# Side-chain replacements in an antibody Fv against a Rhodobacterales CVNH domain-containing protein

Target, a CVNH domain-containing protein from Rhodobacterales: MFRLSFALLALLSFPALADVWTFNTPSGNIECSVGEGFDGSDIICSIFKRSGPSSVPQMAGCPLNRGIKVEMLHHGYVSMTCLAAGERGYGGQSVAEYGVTGNFSGITCHSSTKGLDCRNQDGHGFFLSRAVQNAW

Starting Fv, numbered sequentially along each chain: VH: EVQLVESGGGVVQPGGSLRLSCAVSGFTIGDSSMHWVRQAPGKGLDWVSLIYGDGGTTYYADSVKGRFTISRDSSKNSLYLQMNSLRTEDTALYYCAKFSVFGRENQEPSKDIWGQGTMVTVSS VL: DIQMTQSPSSLSASVGDRVTITCRASQSIYSDLNWYQQKPGKAPKLLIYVASNLASGVPSRFSGSGSGTDFTLTISSLQPEDFATYYCQQAFSKPSTFGPGTKVDIK

Structure prediction before any mutation:
């Protein structure tokens, strides 16, 4: 698995210059990777099992039997893409227990039984659950 | 206060069975993943199994797959490890654990919680 | 599975010494590495997470560094309570794996 930190691209930096680590939601259905560098952060999350469609128009063509990958920097718009069949997430051992909030250099995420809610410093964000995959 | 208390260890012959328990207090067992980690006498730490909170999805180390079963009982807030077809190399102190590292800045301190372990000895 | 190695397997040191322990992963784990301290008869205690971050209540004499495949735990001035076995652990990929440990004894 190879992961590139978007927070470092504006400085012509390499993925090895960012601190990269991972977490899952308690169900294991959402796997996330966080990159933290000198001037901010990024997050990549994948949701694998979905029971309802995304309300994001760009995801209209993503079938329910495919997951969705979400990418967000500490500022700017959220990006969503349809996962390819068999595409891996970035999960490891760590779990964002329900009810906790994590802060990642301009990104804030809250894990709850309702889903994973992440926001950047511009007020853009995403919400991931089996039933709903939103971005704004 | 979060506490994990293991029990059910003992001495058993090769091919035998044991069931380990982990009593959980201070949080609801379905709100996180739970793990079994073992340590043979004088040896290092060896991950055994995990169970996720939602749906009960499980994973096992290759060395125990097909012989060990992790499970939980939400009404008793307890984690279990059913160990069948035990081998001498399964001799170890068995810990239950919760791993909850989330965030770097202004985050609550990391909250890895381990029990004290229960000893399993497999010998003829 | 990602294999973890540690060096040295054991060392003897005096109070006040600077101690350095290394850990190597068989493939890149970026920064998703933890360090644990374990004293005889006790469960492991988390010291360092994500390569360089001190866990709550851990004295500042402990520090961690590295990324990719090579990592270091440093104790700047060894104290009597630091005589223990130290384990690294990759938390990047399932299954999570531990190093074989480094025992630090009093000289």
């Amino acid at each position: 698995m190879f992961r590139l930190s978007f927070a470092l691209l504006a400085l012509l930096s390499f993925p090895a210059l960012a601190d990269v680590w991972t977490f899952n939601t308690p169900s294991g259905n959402i796997e996330c990777s966080v990159g933290e560098g000198f001037d901010g952060s990024d997050i990549i999350c994948s949701i694998f099992k979905r029971s309802g469609p995304s309300s994001v128009p760009q995801m209209a063509g993503c079938p329910l039997n495919r997951g969705i990958k979400v990418e967000m920097l500490h500022h700017g718009y959220v990006s969503m893409t349809c996962l390819a069949a068999g595409e891996r997430g970035y999960g490891g051992q760590s779990v964002a227990e329900y009810g906790v909030t994590g802060n990642f250099s301009g990104i804030t995420c809250h894990s709850s039984t309702k889903g994973l809610d992440c926001r950047n410093q511009d007020g853009h964000g995403f919400f991931l659950s089996r039933a709903v995959q939103n971005a704004w | 206060e979060v506490q994990l208390v293991e029990s059910g260890g003992g001495v058993v012959q090769p091919g035998g069975s044991l069931r380990l328990s982990c009593a959980v207090s201070g949080f609801t067992i379905g709100d996180s993943s739970m793990h079994w980690v073992r340590q043979a006498p004088g040896k290092g730490l060896d991950w055994v199994s995990l169970i996720y909170g939602d749906g009960g999805t499980t994973y096992y180390a290759d060395s125990v797959k097909g012989r060990f079963t992790i499970s939980r009982d939400s009404s008793k807030n307890s984690l279990y490890l059913q160990m069948n077809s035990l081998r001498t190399e399964d001799t170890a102190l068995y810990y239950c654990a919760k791993f909850s590292v989330f965030g770097r800045e202004n985050q609550e301190p990391s909250k890895d919680i381990w029990g004290q372990g229960t000893m399993v000895t497999v010998s003829s | 599975d990602i294999q973890m190695t540690q060096s040295p397997s054991s060392l003897s040191a005096s109070v006040g010494d600077r101690v350095t322990i290394t850990c190597r992963a068989s493939q890149s784990i970026y920064s998703d590495l933890n360090w644990y301290q374990q004293k005889p008869g006790k469960a492991p205690k988390l010291l360092i997470y994500v390569a360089s971050n001190l866990a709550s209540g851990v004295p500042s004499r402990f520090s961690g560094s590295g990324s990719g495949t090579d990592f270091t735990l440093t104790i700047s001035s060894l104290q009597p309570e630091d005589f223990a076995t130290y384990y690294c652990q990759q938390a990047f990929s399932k299954p999570s794996t531990f190093g074989p440990g480094t025992k630090v004894d009093i000289k």

All structures and binding outcomes here are computed predictions, untested by experiment.

## The VH loops and their VL neighbours

Engineered into CDR-H2 of the starting design, glycine in place of VH Asp54 loosens predicted binding. The aspartate rests against target Ser27, whereas glycine makes no lasting contact, which probably explains the loss.

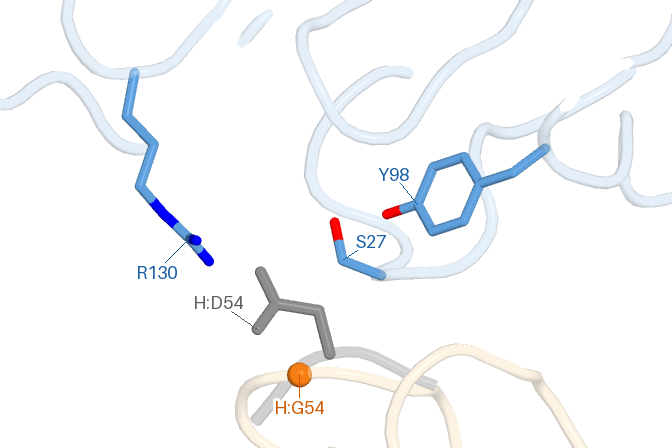
Glycine in place of VH Asp54 near target Ser27, Tyr98 and Arg130, with the old residue gray, the new one orange and the target blue. Here and below, any dashes link polar atoms that lie close in one sampled model; the description keeps to bonds found in a majority of the models.

With glutamine in place of VH Glu108 in CDR-H3, predicted binding goes up. Glutamate has no stable contact and glutamine only grazes target Val100, so the contacts explain little. Removing a negative charge near target Glu97 may help. This variant becomes the working design.

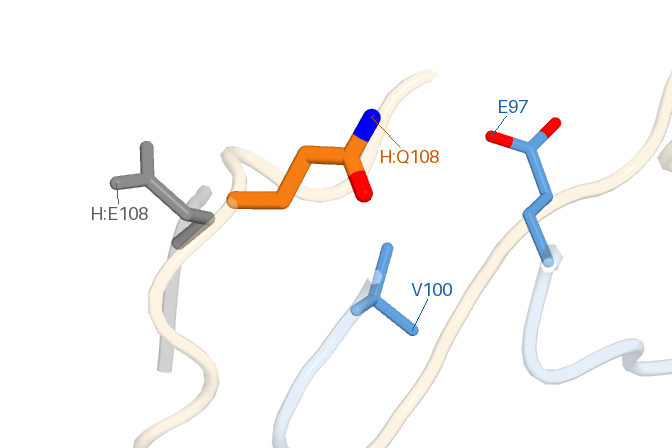
Glutamine in place of VH Glu108, with target Glu97 and Val100.

Once valine replaces VH Tyr52 and arginine VH Asp54 in CDR-H2, along with tyrosine for VH Phe99 and phenylalanine for VH Ser100 in CDR-H3, binding is expected to fall sharply. The original residues cover target Asn24, Ser27, Gly28, Gln93 and Glu97, with hydrogen bonds to Asn24 and Glu97. The variant cannot be placed reliably on the target, and no single replacement can be blamed.

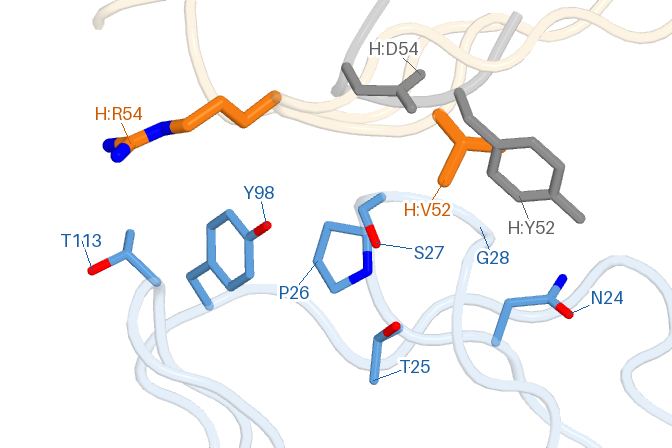
Valine and arginine in place of VH Tyr52 and Asp54, with target Asn24 through Gly28.

Asparagine in place of VH Arg104 in CDR-H3 leaves predicted affinity diminished. Arginine forms salt bridges with target Asp19 and Glu36, while the shorter, neutral asparagine merely brushes target Asn103. This acidic patch appears to favor a long, positive side chain.

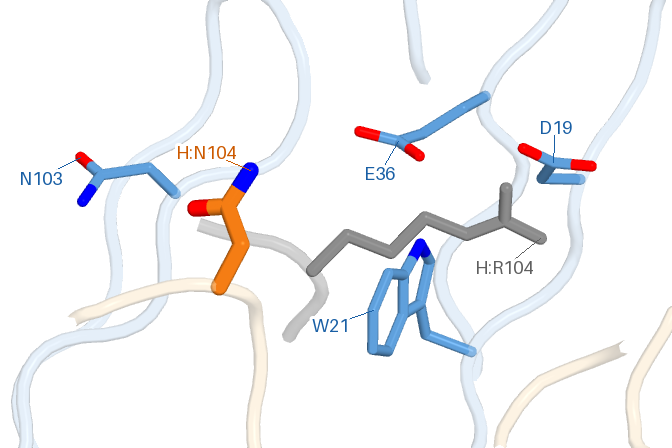
Asparagine in place of VH Arg104, with target Asp19, Trp21, Glu36 and Asn103.

For proline in place of VH Val101 (CDR-H3), phenylalanine in place of VL Asp32 (CDR-L1) and valine in place of VL Ser96 (CDR-L3), modelled binding is much lower. VH Val101 has only marginal contacts, but VL Asp32 hydrogen-bonds to target Thr22 and VL Ser96 to target Gln93. No dependable complex emerges, so lost polar groups and a constrained CDR-H3 remain only possible causes.

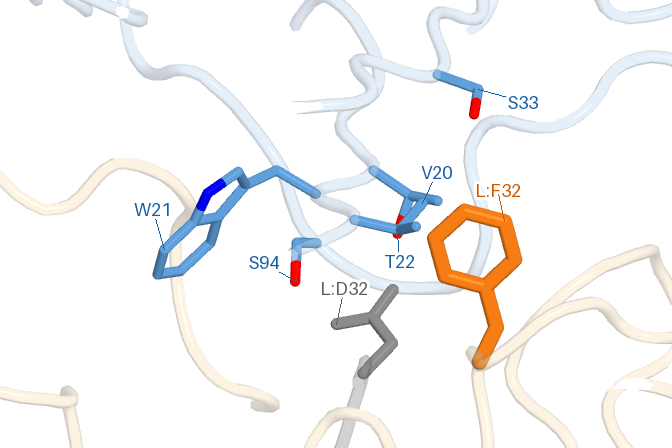
Phenylalanine in place of VL Asp32, with target Val20, Trp21 and Thr22.

Introduced together, glutamate in place of VH Gly53 (CDR-H2), tyrosine for VH Phe99, glutamine for VL Tyr30 (CDR-L1) and asparagine for VL Ser96 weaken predicted binding. The glutamate keeps the backbone bond to target Pro26 and adds packing and a hydrogen bond to target Tyr98. The new tyrosine and glutamine retain their predecessors' contacts. However, VL Asn96 lacks the hydrogen bond to target Gln93, VL Ser31 loses its bond to target Asp19, and VL Lys94 loses its salt bridge to target Glu31. These losses may outweigh the gains.

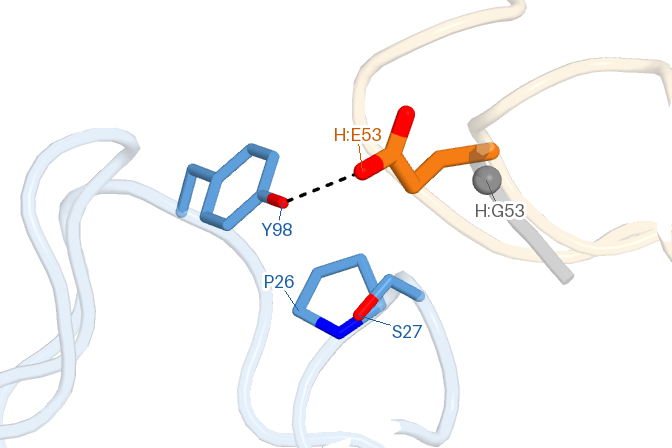
Glutamate in place of VH Gly53, with target Pro26, Ser27 and Tyr98.

## CDR-L1, CDR-L3 and CDR-H3

With glutamine in place of VL Asp32, predicted binding stays about level. Aspartate lies against target Trp21 and hydrogen-bonds to the side chain and backbone of Thr22. Glutamine keeps the Trp21 contact and bonds instead to the target Val20 backbone, suggesting that the negative charge is dispensable. The working design keeps aspartate.

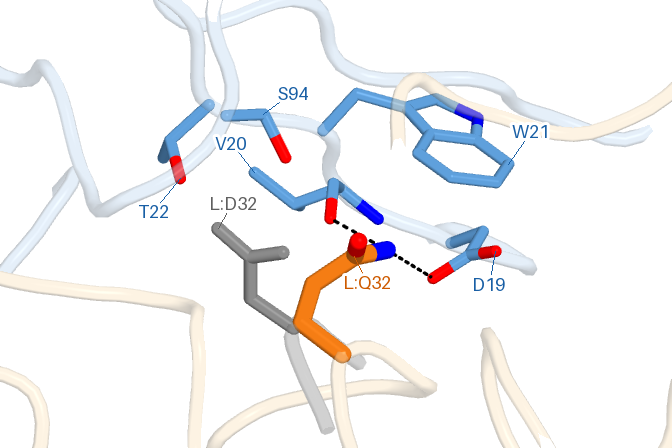
Glutamine in place of VL Asp32, with target Asp19 through Thr22.

Once asparagine stands in place of VH Glu105 in CDR-H3, binding is expected to remain much the same. Packing against target Asn103 gives way to a backbone hydrogen bond with that residue, apparently an even trade. The replacement is not carried forward.

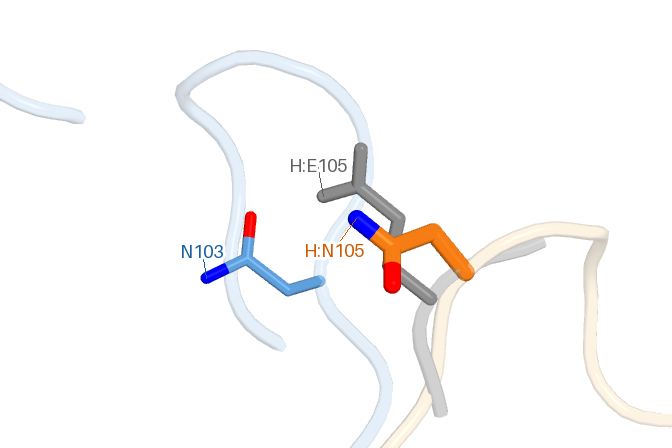
Asparagine in place of VH Glu105, with target Asn103.

Tyrosine in place of VL Ala91 in CDR-L3 leaves predicted affinity greatly reduced. The alanine backbone hydrogen-bonds to target Thr22 and Gln93, and a large ring may be hard to fit at such close range without rearrangement. The variant yields no trustworthy binding geometry to confirm this.

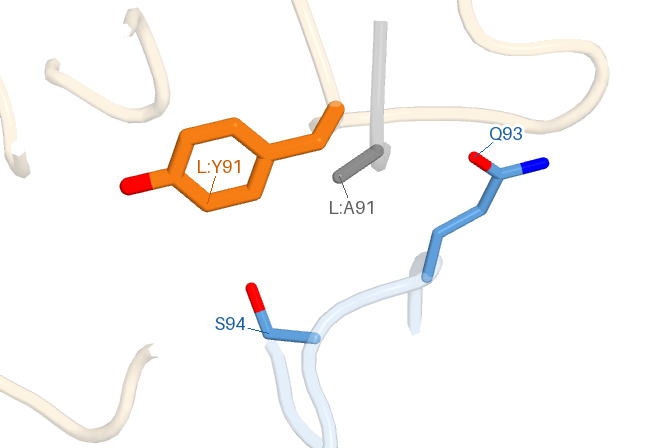
Tyrosine in place of VL Ala91, with target Gln93 and Ser94.

For valine in place of VH Asp31 (CDR-H1), methionine and histidine in place of VH Gly103 and Arg104 (CDR-H3), and tryptophan in place of VL Ser31 (CDR-L1), computed binding is lower. The Fv shifts, and methionine reaches a hydrophobic patch around target Phe23, Val100 and Phe104 that glycine hardly approaches. Meanwhile, valine loosens the contact with target Tyr98, histidine lacks the arginine's salt bridges, and tryptophan gives up hydrogen bonds to target Asp19 and Val20. The added packing seems not to compensate.

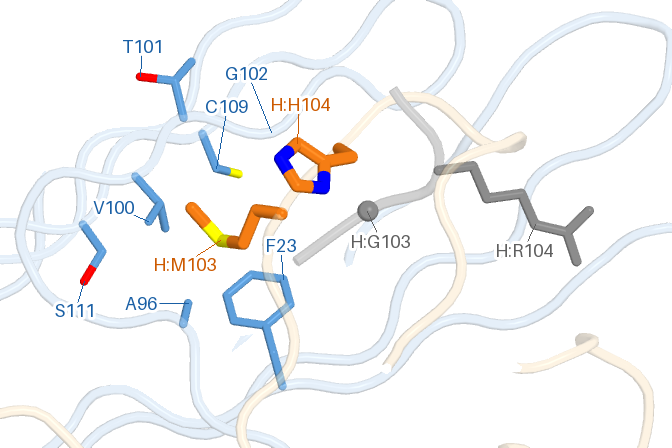
Methionine and histidine in place of VH Gly103 and Arg104, with target Phe23, Ala96 and Val100 through Gly102.

Built into the working design, valine in place of VH Gly103, glutamate back in place of VH Gln108, alanine for VL Ser31 and tyrosine for VL Ala91 loosen predicted binding. Valine meets target Gly102, glutamate has no lasting partner, and alanine loses the hydrogen bond to target Asp19. The tyrosine is accommodated here, against target Ser94. However, VH Phe99 and VL Gln89 lose contacts with target Gln93, and the salt bridge from VL Lys94 to target Glu31 breaks, all of which may contribute.

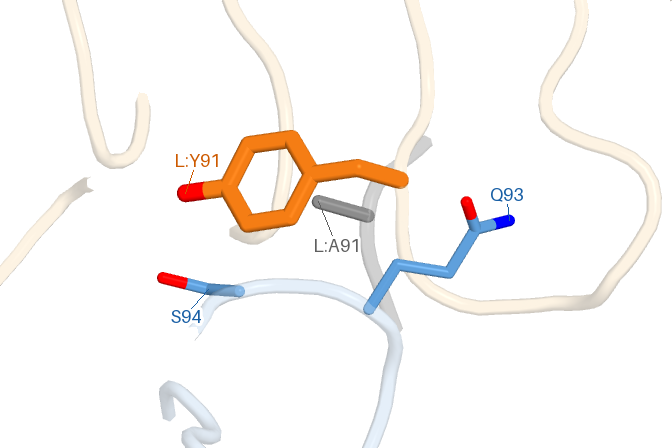
Tyrosine in place of VL Ala91 in the combined variant, with target Gln93 and Ser94.

With glycine in place of VL Asp32, predicted binding drops steeply. The packing on target Trp21 and the hydrogen bonds to Thr22 disappear, as does the neighbouring backbone bond between VL Ser31 and target Val20. Since glutamine is tolerated, this position probably needs a side chain that can reach the target strand and bond to it.

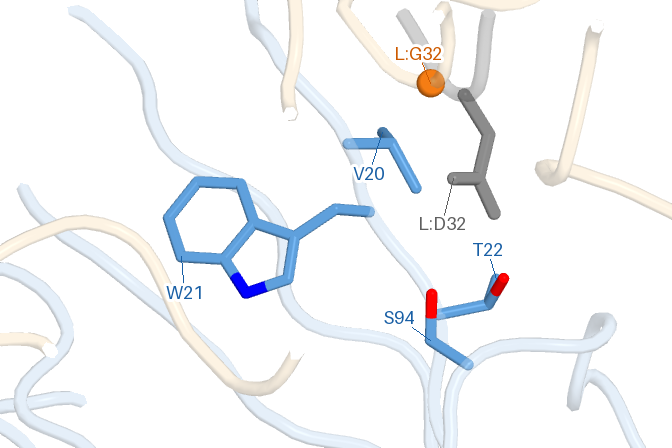
Glycine in place of VL Asp32, with target Val20, Trp21 and Thr22.

## Around the target's Asn24, Gln93 and Glu97

Once asparagine replaces VH Ser100 and lysine VH Asn106 in CDR-H3, with leucine in place of VL Ser96, binding is expected to increase. Asparagine preserves the hydrogen bond to target Glu97, and lysine only skims target Thr101. Leucine gives up a hydrogen bond to target Gln93 but still lies against it, now joined by packing from VL Ala91. A snugger fit around Gln93 is plausible, although no replacement is tested alone. All three enter the working design.

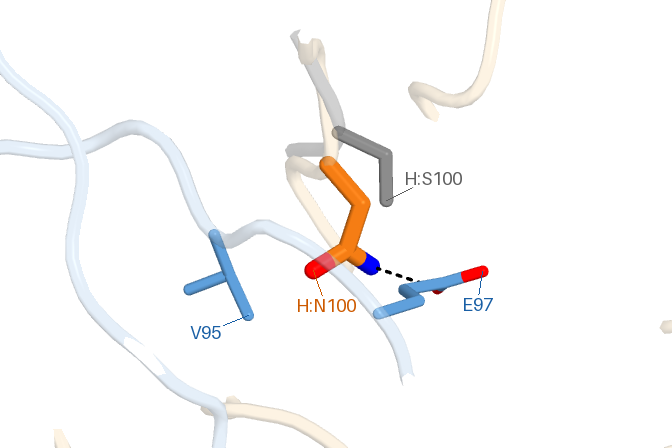
Asparagine in place of VH Ser100, with target Val95 and Glu97.

Asparagine in place of VH Ser33 (CDR-H1), leucine for VH Lys111 (CDR-H3), arginine for VL Tyr30 and tryptophan for VL Phe92 (CDR-L3) leave predicted affinity far lower. Asparagine gains hydrogen bonds to target Asn24 and Gly92, tryptophan reaches target Tyr90 and Gly91, and arginine stays on target Val20. Against this, leucine removes a positive charge near target Glu97, VH Asp31 leaves target Tyr98, and VH Tyr52 and VL Ser31 lose their bonds to target Asn24 and Asp19. These mixed changes do not readily explain so large a drop.

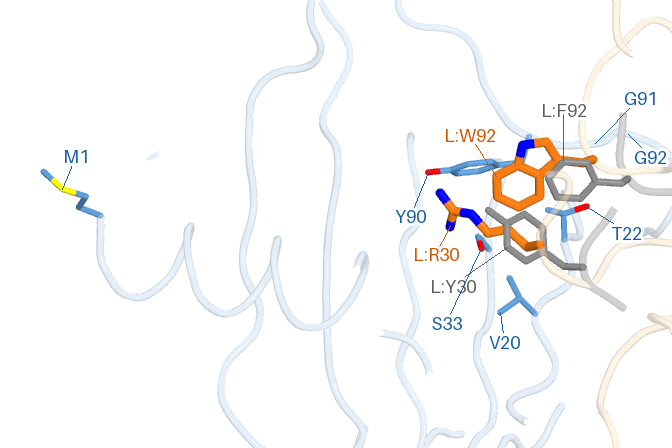
Tryptophan and arginine in place of VL Phe92 and Tyr30, with target Val20, Thr22, Tyr90 and Gly91.

For phenylalanine in place of VH Tyr52, serine in place of VH Gly103, asparagine in place of VH Glu105 and glutamine in place of VL Asp32, modelled binding is higher. Phenylalanine loses the hydrogen bond to target Asn24 but extends its packing to target Pro26 and Val95, while VL Lys94 now bonds to Asn24. Glutamine hydrogen-bonds to target Val20 and Thr22, and the serine and asparagine scarcely touch the target. The glutamine and asparagine were each neutral alone in an earlier background, so the gain may come from the other replacements or from the combination. All four are kept.

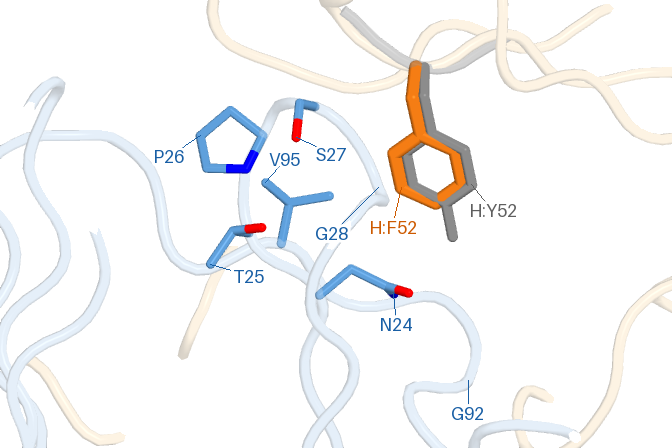
Phenylalanine in place of VH Tyr52, with target Asn24 through Gly28 and Val95.

Engineered into this working design, phenylalanine in place of VH Ser32 (CDR-H1), glutamate for VH Asp54, and lysine and aspartate for VL Tyr30 and Asn34 (CDR-L1) greatly weaken predicted binding. Beforehand, the serine hydrogen-bonds to target Glu97, VH Asp54 and VL Tyr30 rest on target Ser27 and Val20, and the asparagine just reaches target Gln93. Phenylalanine cannot supply a side-chain hydrogen bond, but without a credible model of the complex the cause stays open.

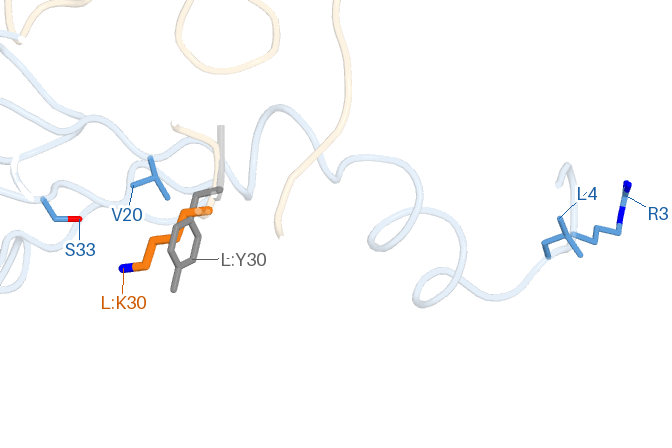
Lysine in place of VL Tyr30, with target Arg3, Leu4, Val20 and Ser33.

## The interface as a whole

The best design is predicted to bind far better than the start. It carries VH Phe52, Asn100, Ser103, Asn105, Lys106 and Gln108, together with VL Gln32 and Leu96.

Final Fv: VH: EVQLVESGGGVVQPGGSLRLSCAVSGFTIGDSSMHWVRQAPGKGLDWVSLIFGDGGTTYYADSVKGRFTISRDSSKNSLYLQMNSLRTEDTALYYCAKFNVFSRNKQQPSKDIWGQGTMVTVSS VL: DIQMTQSPSSLSASVGDRVTITCRASQSIYSQLNWYQQKPGKAPKLLIYVASNLASGVPSRFSGSGSGTDFTLTISSLQPEDFATYYCQQAFSKPLTFGPGTKVDIK

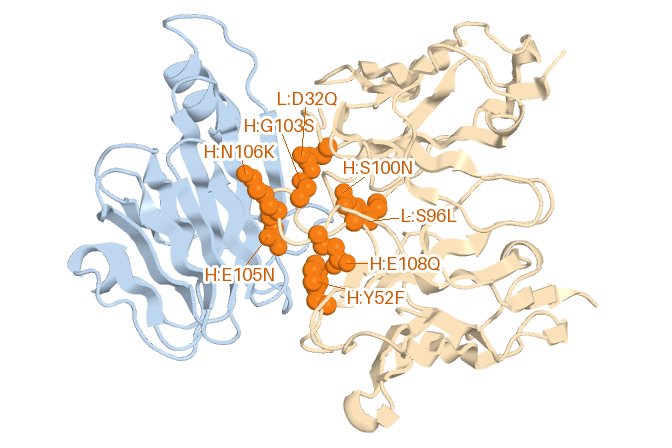
The final complex, with the target pale blue, the Fv pale orange and side chains that differ from the start as orange spheres.

In VH, the predictions favor arginine at 104 facing target Glu36, an aromatic ring at 52 over target Asn24 to Gly28, aspartate over glycine at 54, and glutamine over glutamate at 108. VH Phe102 occupies the hydrophobic patch around target Phe23 and VH Lys98 pairs with target Glu97, although neither is varied. The small, polar VH Ser32 also bonds to Glu97.

In VL, they favor a hydrogen-bonding side chain at 32, either aspartate or glutamine, against the target strand from Val20 to Thr22. They also favor a compact setting for target Gln93, formed by VL Gln89, Ala91 and Leu96 with VH Phe99, and a lysine at VL 94 paired with target Glu31.

The predictions argue against glycine at VL 32, tyrosine at VL 91 and loss of the arginine at VH 104. They also disfavor combinations that add new contacts while giving up the polar links to target Asp19, Glu31 and Glu36.